# A nanobody against a bacterial HEPN domain protein

The starting design is a 125-residue nanobody modelled against a helical face of a bacterial HEPN domain-containing protein. All structures and all effects of edits described here are computed, not measured.

Target: MKSHIEYWKKSAQKNWKTSLDLFKTKHYDACLFFCHLTIEKLLKGLVVQETKTPAPHTHDLIKLAHLARIDLSSEQAEQFNEISTFNIVGRYQDEKNAFHKKITKPYCEKWLKTSEKLYLWLKKEYQNQ

Starting design: DVQLVESGGGLVQPGGSLRLSCAASGFLSGIYRMGWFRQAPGKEREFIGAILLVLGTTYYAISERGRFTISRDNSKNTLYLQMNSLRPEDTAVYYCAAFRDVDGSGVGASDVDYWGQGTLVTVSS

Predicted complex (target, then binder):
Amino acid sequence: MKSHIEYWKKSAQKNWKTSLDLFKTKHYDACLFFCHLTIEKLLKGLVVQETKTPAPHTHDLIKLAHLARIDLSSEQAEQFNEISTFNIVGRYQDEKNAFHKKITKPYCEKWLKTSEKLYLWLKKEYQNQ
Amino acid sequence: DVQLVESGGGLVQPGGSLRLSCAASGFLSGIYRMGWFRQAPGKEREFIGAILLVLGTTYYAISERGRFTISRDNSKNTLYLQMNSLRPEDTAVYYCAAFRDVDGSGVGASDVDYWGQGTLVTVSS
């Protein structure tokens, strides 16, 4: 299971780098998609660390946090709910169009900054076990 | 290649202040994090703090009680370390560091991709 934990952590770090690069090149919708993937993968690694079993096949960030025995504040739960809207792969075109319309540079920068705080916090949670 | 050149070290009295600079040059596009380490005689290199270059977020080792401040000047590719309320225990060689990875929790010397040559700070009466 230790190699699974490192897999999830390294994969999340790679996706975090991708989100930062996409922000620098002004690809804001893709930037936010990788923010979601980053948080999901960090949570999956924490689930493996807590349960000693492979991470479940879910994209539900709140469910993953519960399985990892991480307490979320109401603010963090709302942040996870908004970040969940960034996962547009497999969505219908009208859902993708609605997501694209709300994406501005200030919106992306706000949520990239929020995702950065969550990333750093979740990385520290690996050491609290 | 990336080159990092520290400057601003020297002799300072206890309680004094000093600002270190790190000039970065070369192929900088792959660098996501820069920071400062120090090495006292006979000890391992110790992480001080870093800046995440895309958003400018700074963070510091828990032991630094707010005496040290990291900032940057993007127009000059320069990283700064402002050190206040200096103590004899702060005597060390100070190193600028650059990281290709984005892992803010990776604070060990083995996580560093590029080092400067170091600048000596001596805090003594």

Numbering is sequential along each chain and follows no antibody scheme. In the binder's CDR1, Y32 lies against target K17 and L20 and hydrogen-bonds to target D21. In CDR2, V54 meets target L20 and K24, and L55 covers target L112, K113 and E116. L52 also touches that glutamate, and T57 hydrogen-bonds to it. In CDR3, V102 rests on target W16, K17 and L20, while D103 forms a salt bridge with target K123.

## V107I

Given V107I, the binder is predicted to bind the target worse. V107 in CDR3 has no consistent target contact, yet with one more carbon there the mutant cannot be placed confidently. The contacts do not explain this, and the starting design remains the working design.

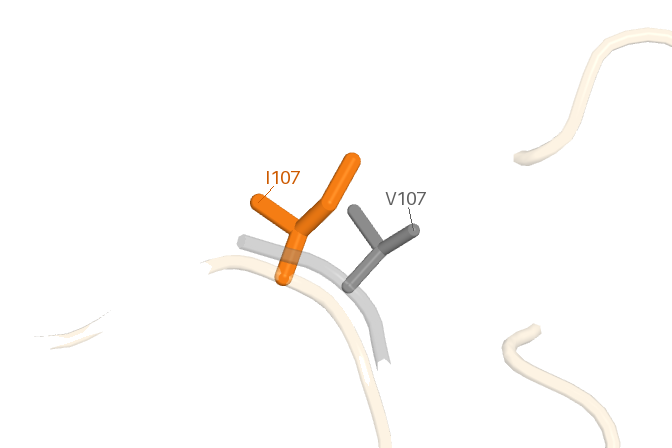
V107I overlaid on the earlier pose, with the old side chain gray and the new orange; target residues, blue in close-ups, are too distant to appear. Each close-up shows one of several predicted models, with close polar atoms joined by dashes; the discussion ignores those that don't recur across predictions.

## G104L

The G104L mutant's modelled interaction loses strength against the working design. G104 only grazes target L120, and the mutant has no reliable placement. Leucine may crowd the interface or disfavor a CDR3 bend that glycine permits.

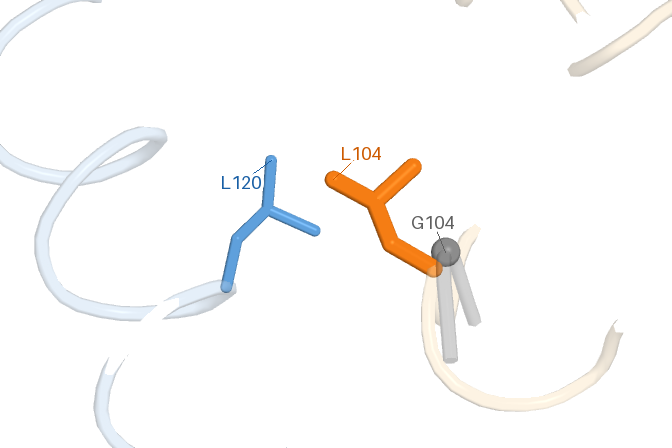
G104L overlaid on the earlier pose, with target L120.

## Y32F+T57N+D101S

The Y32F+T57N+D101S mutant is expected to lose affinity, and its position is uncertain. Phenylalanine lacks the hydroxyl that probably bonds to target D21, asparagine changes the partner of target E116, and serine replaces an aspartate that brushes target Q13. Disturbed hydrogen bonds are a plausible cause, but no edit is isolated.

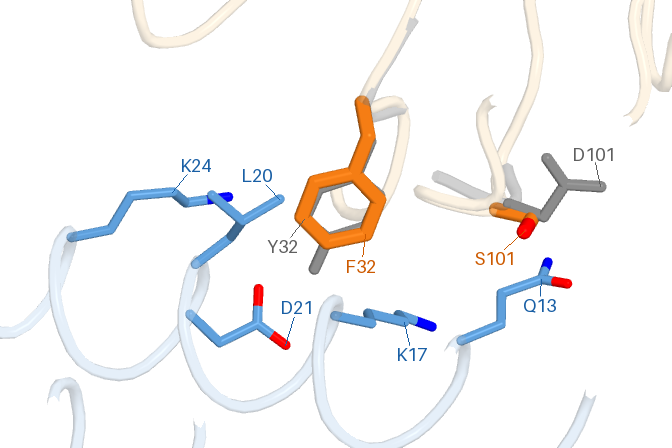
Y32F and D101S overlaid on the earlier pose, with target Q13, K17, L20, D21 and K24.

## L55E+D101N+V102L

The prediction is that L55E+D101N+V102L weakens binding, leaving no dependable pose. L55E puts a charge where leucine met target L112, K113 and E116, and may repel that glutamate. V102L enlarges a side chain already against target W16, while D101N removes a charge near target Q13. Their effects cannot be separated here.

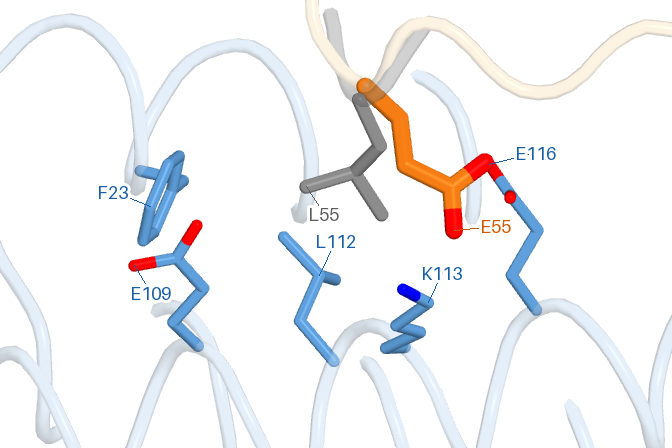
L55E overlaid on the earlier pose, with target F23, E109, L112, K113 and E116.

## S29V+Y32W+R100N

With S29V+Y32W+R100N, the binder is expected to bind less well. S29 only skims target K24, and R100 has no steady target partner. Tryptophan may fit poorly where tyrosine meets target K17, L20 and D21, but the new contacts are uncertain and any of the edits could contribute.

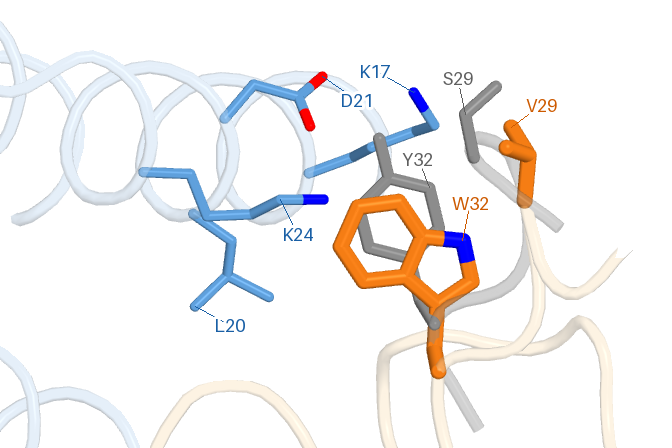
Y32W and S29V with target K17, L20, D21 and K24.

## D103E

The computed interaction of the D103E mutant is weaker than the working design's. Glutamate keeps the charge that pairs D103 with target K123, yet no clear binding position emerges. The salt bridge may depend on aspartate's shorter reach.

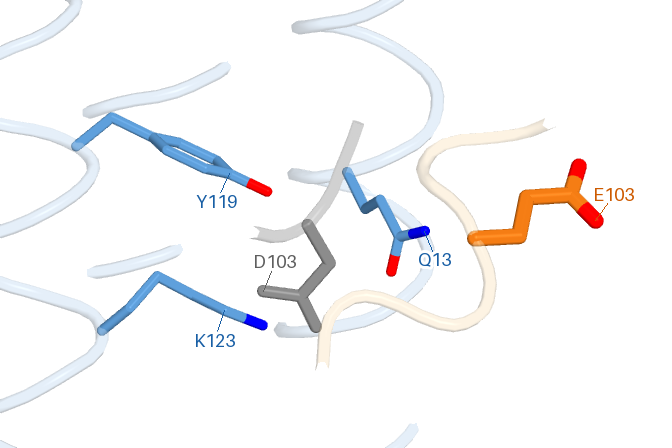
D103E overlaid on the earlier pose, with target Q13, Y119 and K123.

## Y32L

The Y32L mutant is predicted to lose affinity, and it is not reliably placed. Leucine is hydrophobic enough for target L20, but lacks tyrosine's flat ring and polar tip, which may better suit neighboring target K17 and D21. The working design is still the starting sequence.

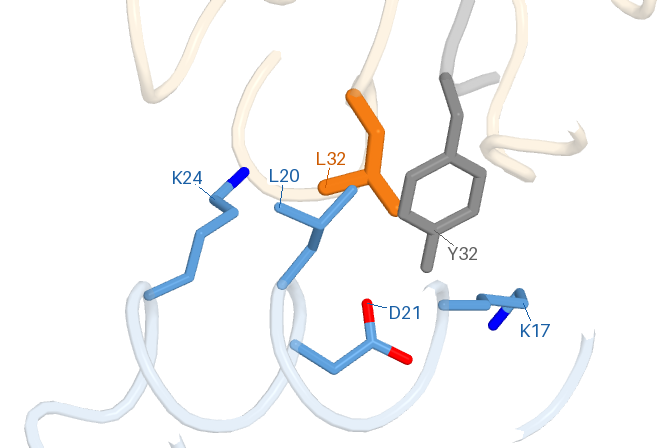
Y32L with target K17, L20, D21 and K24.

## G30S+Y32H+G106K

The expectation is that G30S+Y32H+G106K greatly strengthens binding, and this mutant becomes the working design. The edited residues themselves touch little. S30, like the glycine before it, makes no steady contact. H32 gives up tyrosine's packing and hydrogen bond and only grazes target K17, while K106 gains a light touch on target Q13.

Elsewhere, binder L52 and L55 now reach target L20, T57 leans on target K113, and L55 leaves target E116. The gain may come from CDR2 settling more closely around the hydrophobic target L20, though no single edit can be credited.

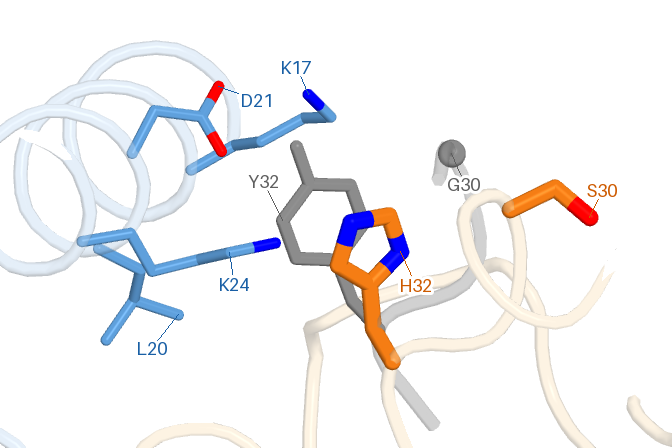
Y32H and G30S with target K17, L20, D21 and K24.

## V54S+D101S+V107R

If the binder receives V54S+D101S+V107R, it is predicted to bind far worse. V54's packing against target L20 and K24 dwindles to a faint touch on that leucine. In the working design D101 hydrogen-bonds to target Q13, which S101 scarcely reaches. R107 adds only a glancing contact with target L120. The serines are probably too small to do the old jobs.

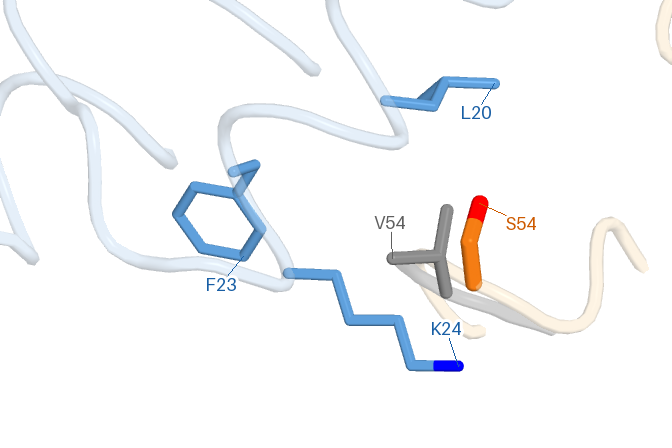
V54S with target L20, F23 and K24.

## T57Q+D101W+G104A

The T57Q+D101W+G104A mutant's predicted interaction falls far below the working design's, with no trustworthy pose. Each edit adds bulk: at T57's hydrogen bond to target E116, at D101's bond to target Q13, and beside target L120. Crowding at any of these sites could be responsible.

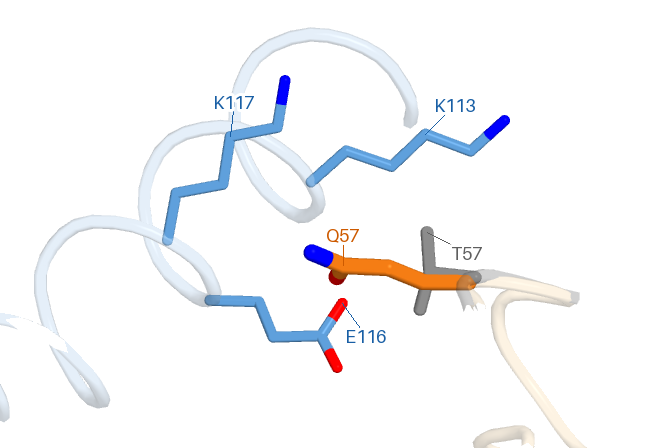
T57Q overlaid on the earlier pose, with target K113, E116 and K117.

## D101Y

The D101Y mutant is expected to lose much of its affinity. A large ring replaces the short side chain at the hydrogen bond to target Q13, and the binder's placement becomes doubtful. This lone edit suggests that position 101 needs a compact polar group.

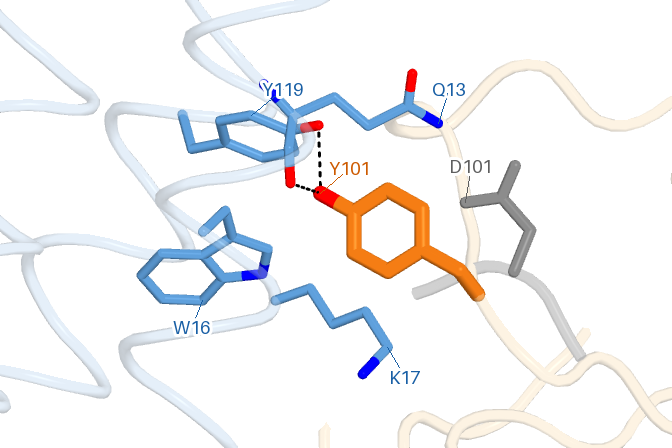
D101Y with target Q13, W16, K17 and Y119.

## D101S+S105I+K106P

The prediction is that D101S+S105I+K106P sharply weakens binding. D101 and K106 lie by target Q13 and S105 rests against target K123, but their replacements' contacts cannot be assigned. A shorter hydrogen-bonding group, added bulk and proline's rigid backbone could each unsettle CDR3.

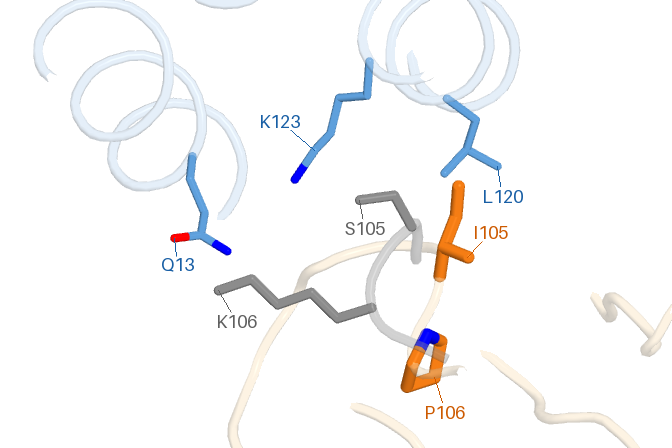
S105I and K106P with target Q13, L120 and K123.

## H32G+L52V+D103E

Given H32G+L52V+D103E, the binder is expected to bind much less well, and it finds no convincing position. Glycine removes the side chain near target K17, and valine shortens the one on target L20. In the working design D103 engages target Q13, Y119 and K123, a network that glutamate may overshoot. That fits the earlier D103E result, although the other edits may contribute.

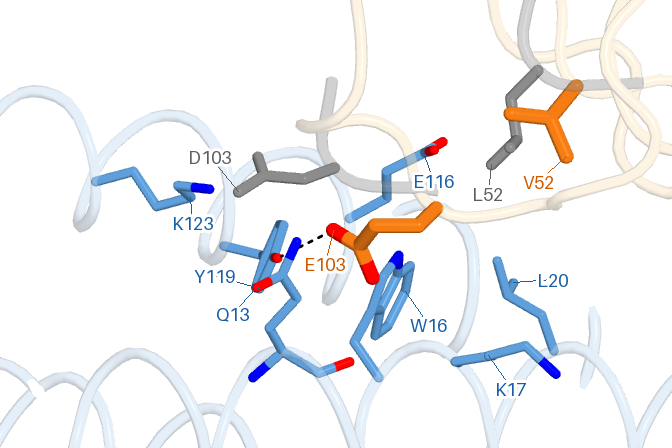
D103E and L52V with target Q13, W16, K17, L20, E116, Y119 and K123.

## V54S+D101N+S105I

The V54S+D101N+S105I mutant's modelled interaction is far weaker than the working design's, and its pose is unresolved. The edits remove hydrophobic surface from beside target L20, neutralize the partner of target Q13, and add bulk against target K123. This mutant alone cannot show which matters most.

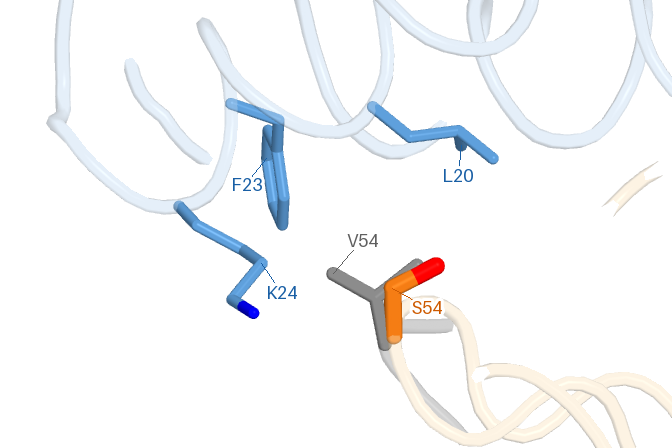
V54S overlaid on the earlier pose, with target L20, F23 and K24.

## S105I

The S105I mutant is predicted to suffer a large loss of affinity, with no secure placement. Serine fits against target K123, where a branched hydrophobic side chain may disturb the salt bridge from binder D103. This edit could by itself account for the losses of both combinations that contain it.

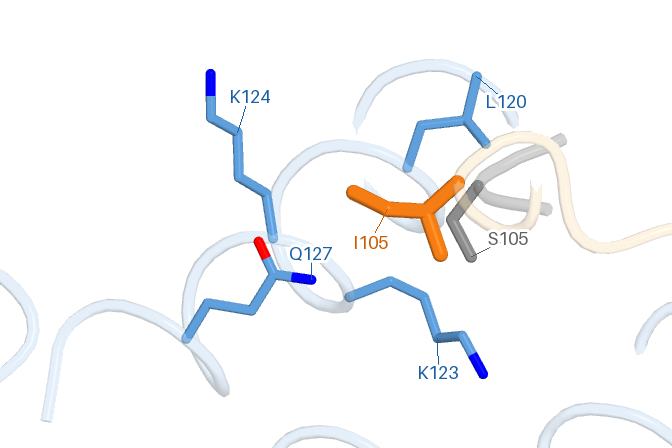
S105I with target L120, K123, K124 and Q127.

## D101N

The expectation is that D101N strengthens binding, and the edit joins the working design. Asparagine keeps aspartate's size and the hydrogen bond to target Q13, so the contacts alone do not explain the gain. A neutral amide may be easier to bury, and it can both donate and accept hydrogen bonds. The earlier losses involving D101N probably reflect the accompanying edits.

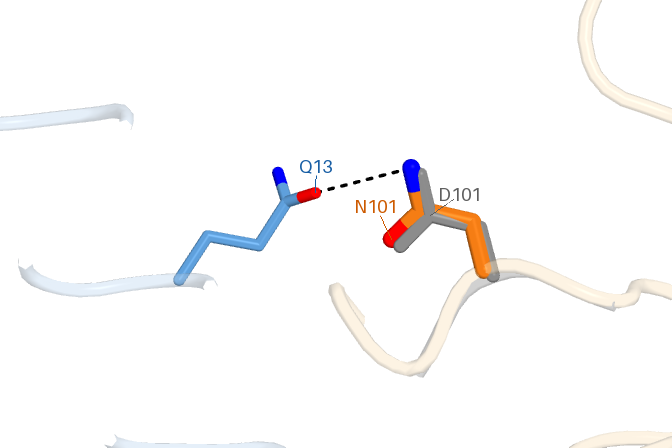
D101N with target Q13.

## The final design and what the target wants

The best design carries G30S+Y32H+D101N+G106K. Its interface is confidently modelled, and it is predicted to bind far better than the start.

Final design: DVQLVESGGGLVQPGGSLRLSCAASGFLSSIHRMGWFRQAPGKEREFIGAILLVLGTTYYAISERGRFTISRDNSKNTLYLQMNSLRPEDTAVYYCAAFRNVDGSKVGASDVDYWGQGTLVTVSS

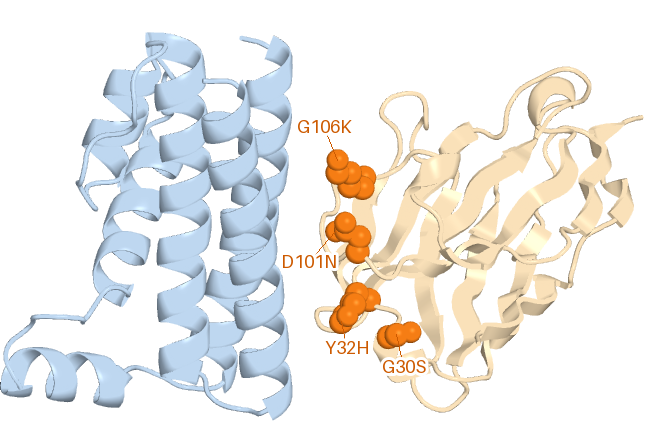
The final complex, with the target pale blue, the binder pale orange and side chains that differ from the start as orange spheres.

The predictions favor a binder that surrounds target L20 with aliphatic side chains at positions 52, 54, 55 and 102, with L55 extending to target F23 and L112, and V102 to target W16. Short polar residues complete the interface. T57 hydrogen-bonds to target E116 and N101 to target Q13. D103 bonds to target Q13 and Y119 and pairs with target K123, against which S105 also rests. S30, H32 and K106 are favored as a set, despite little direct contact.

Single edits argue against leucine at 32 or 104, tyrosine at 101, glutamate at 103, and isoleucine at 105 or 107. Polar replacements at 54 and 55 and longer side chains at 57 also look unfavorable, though that evidence comes only from combinations. Overall, the predictions favor hydrophobic cover over target L20 and compact CDR3 side chains beside target Q13 and K123.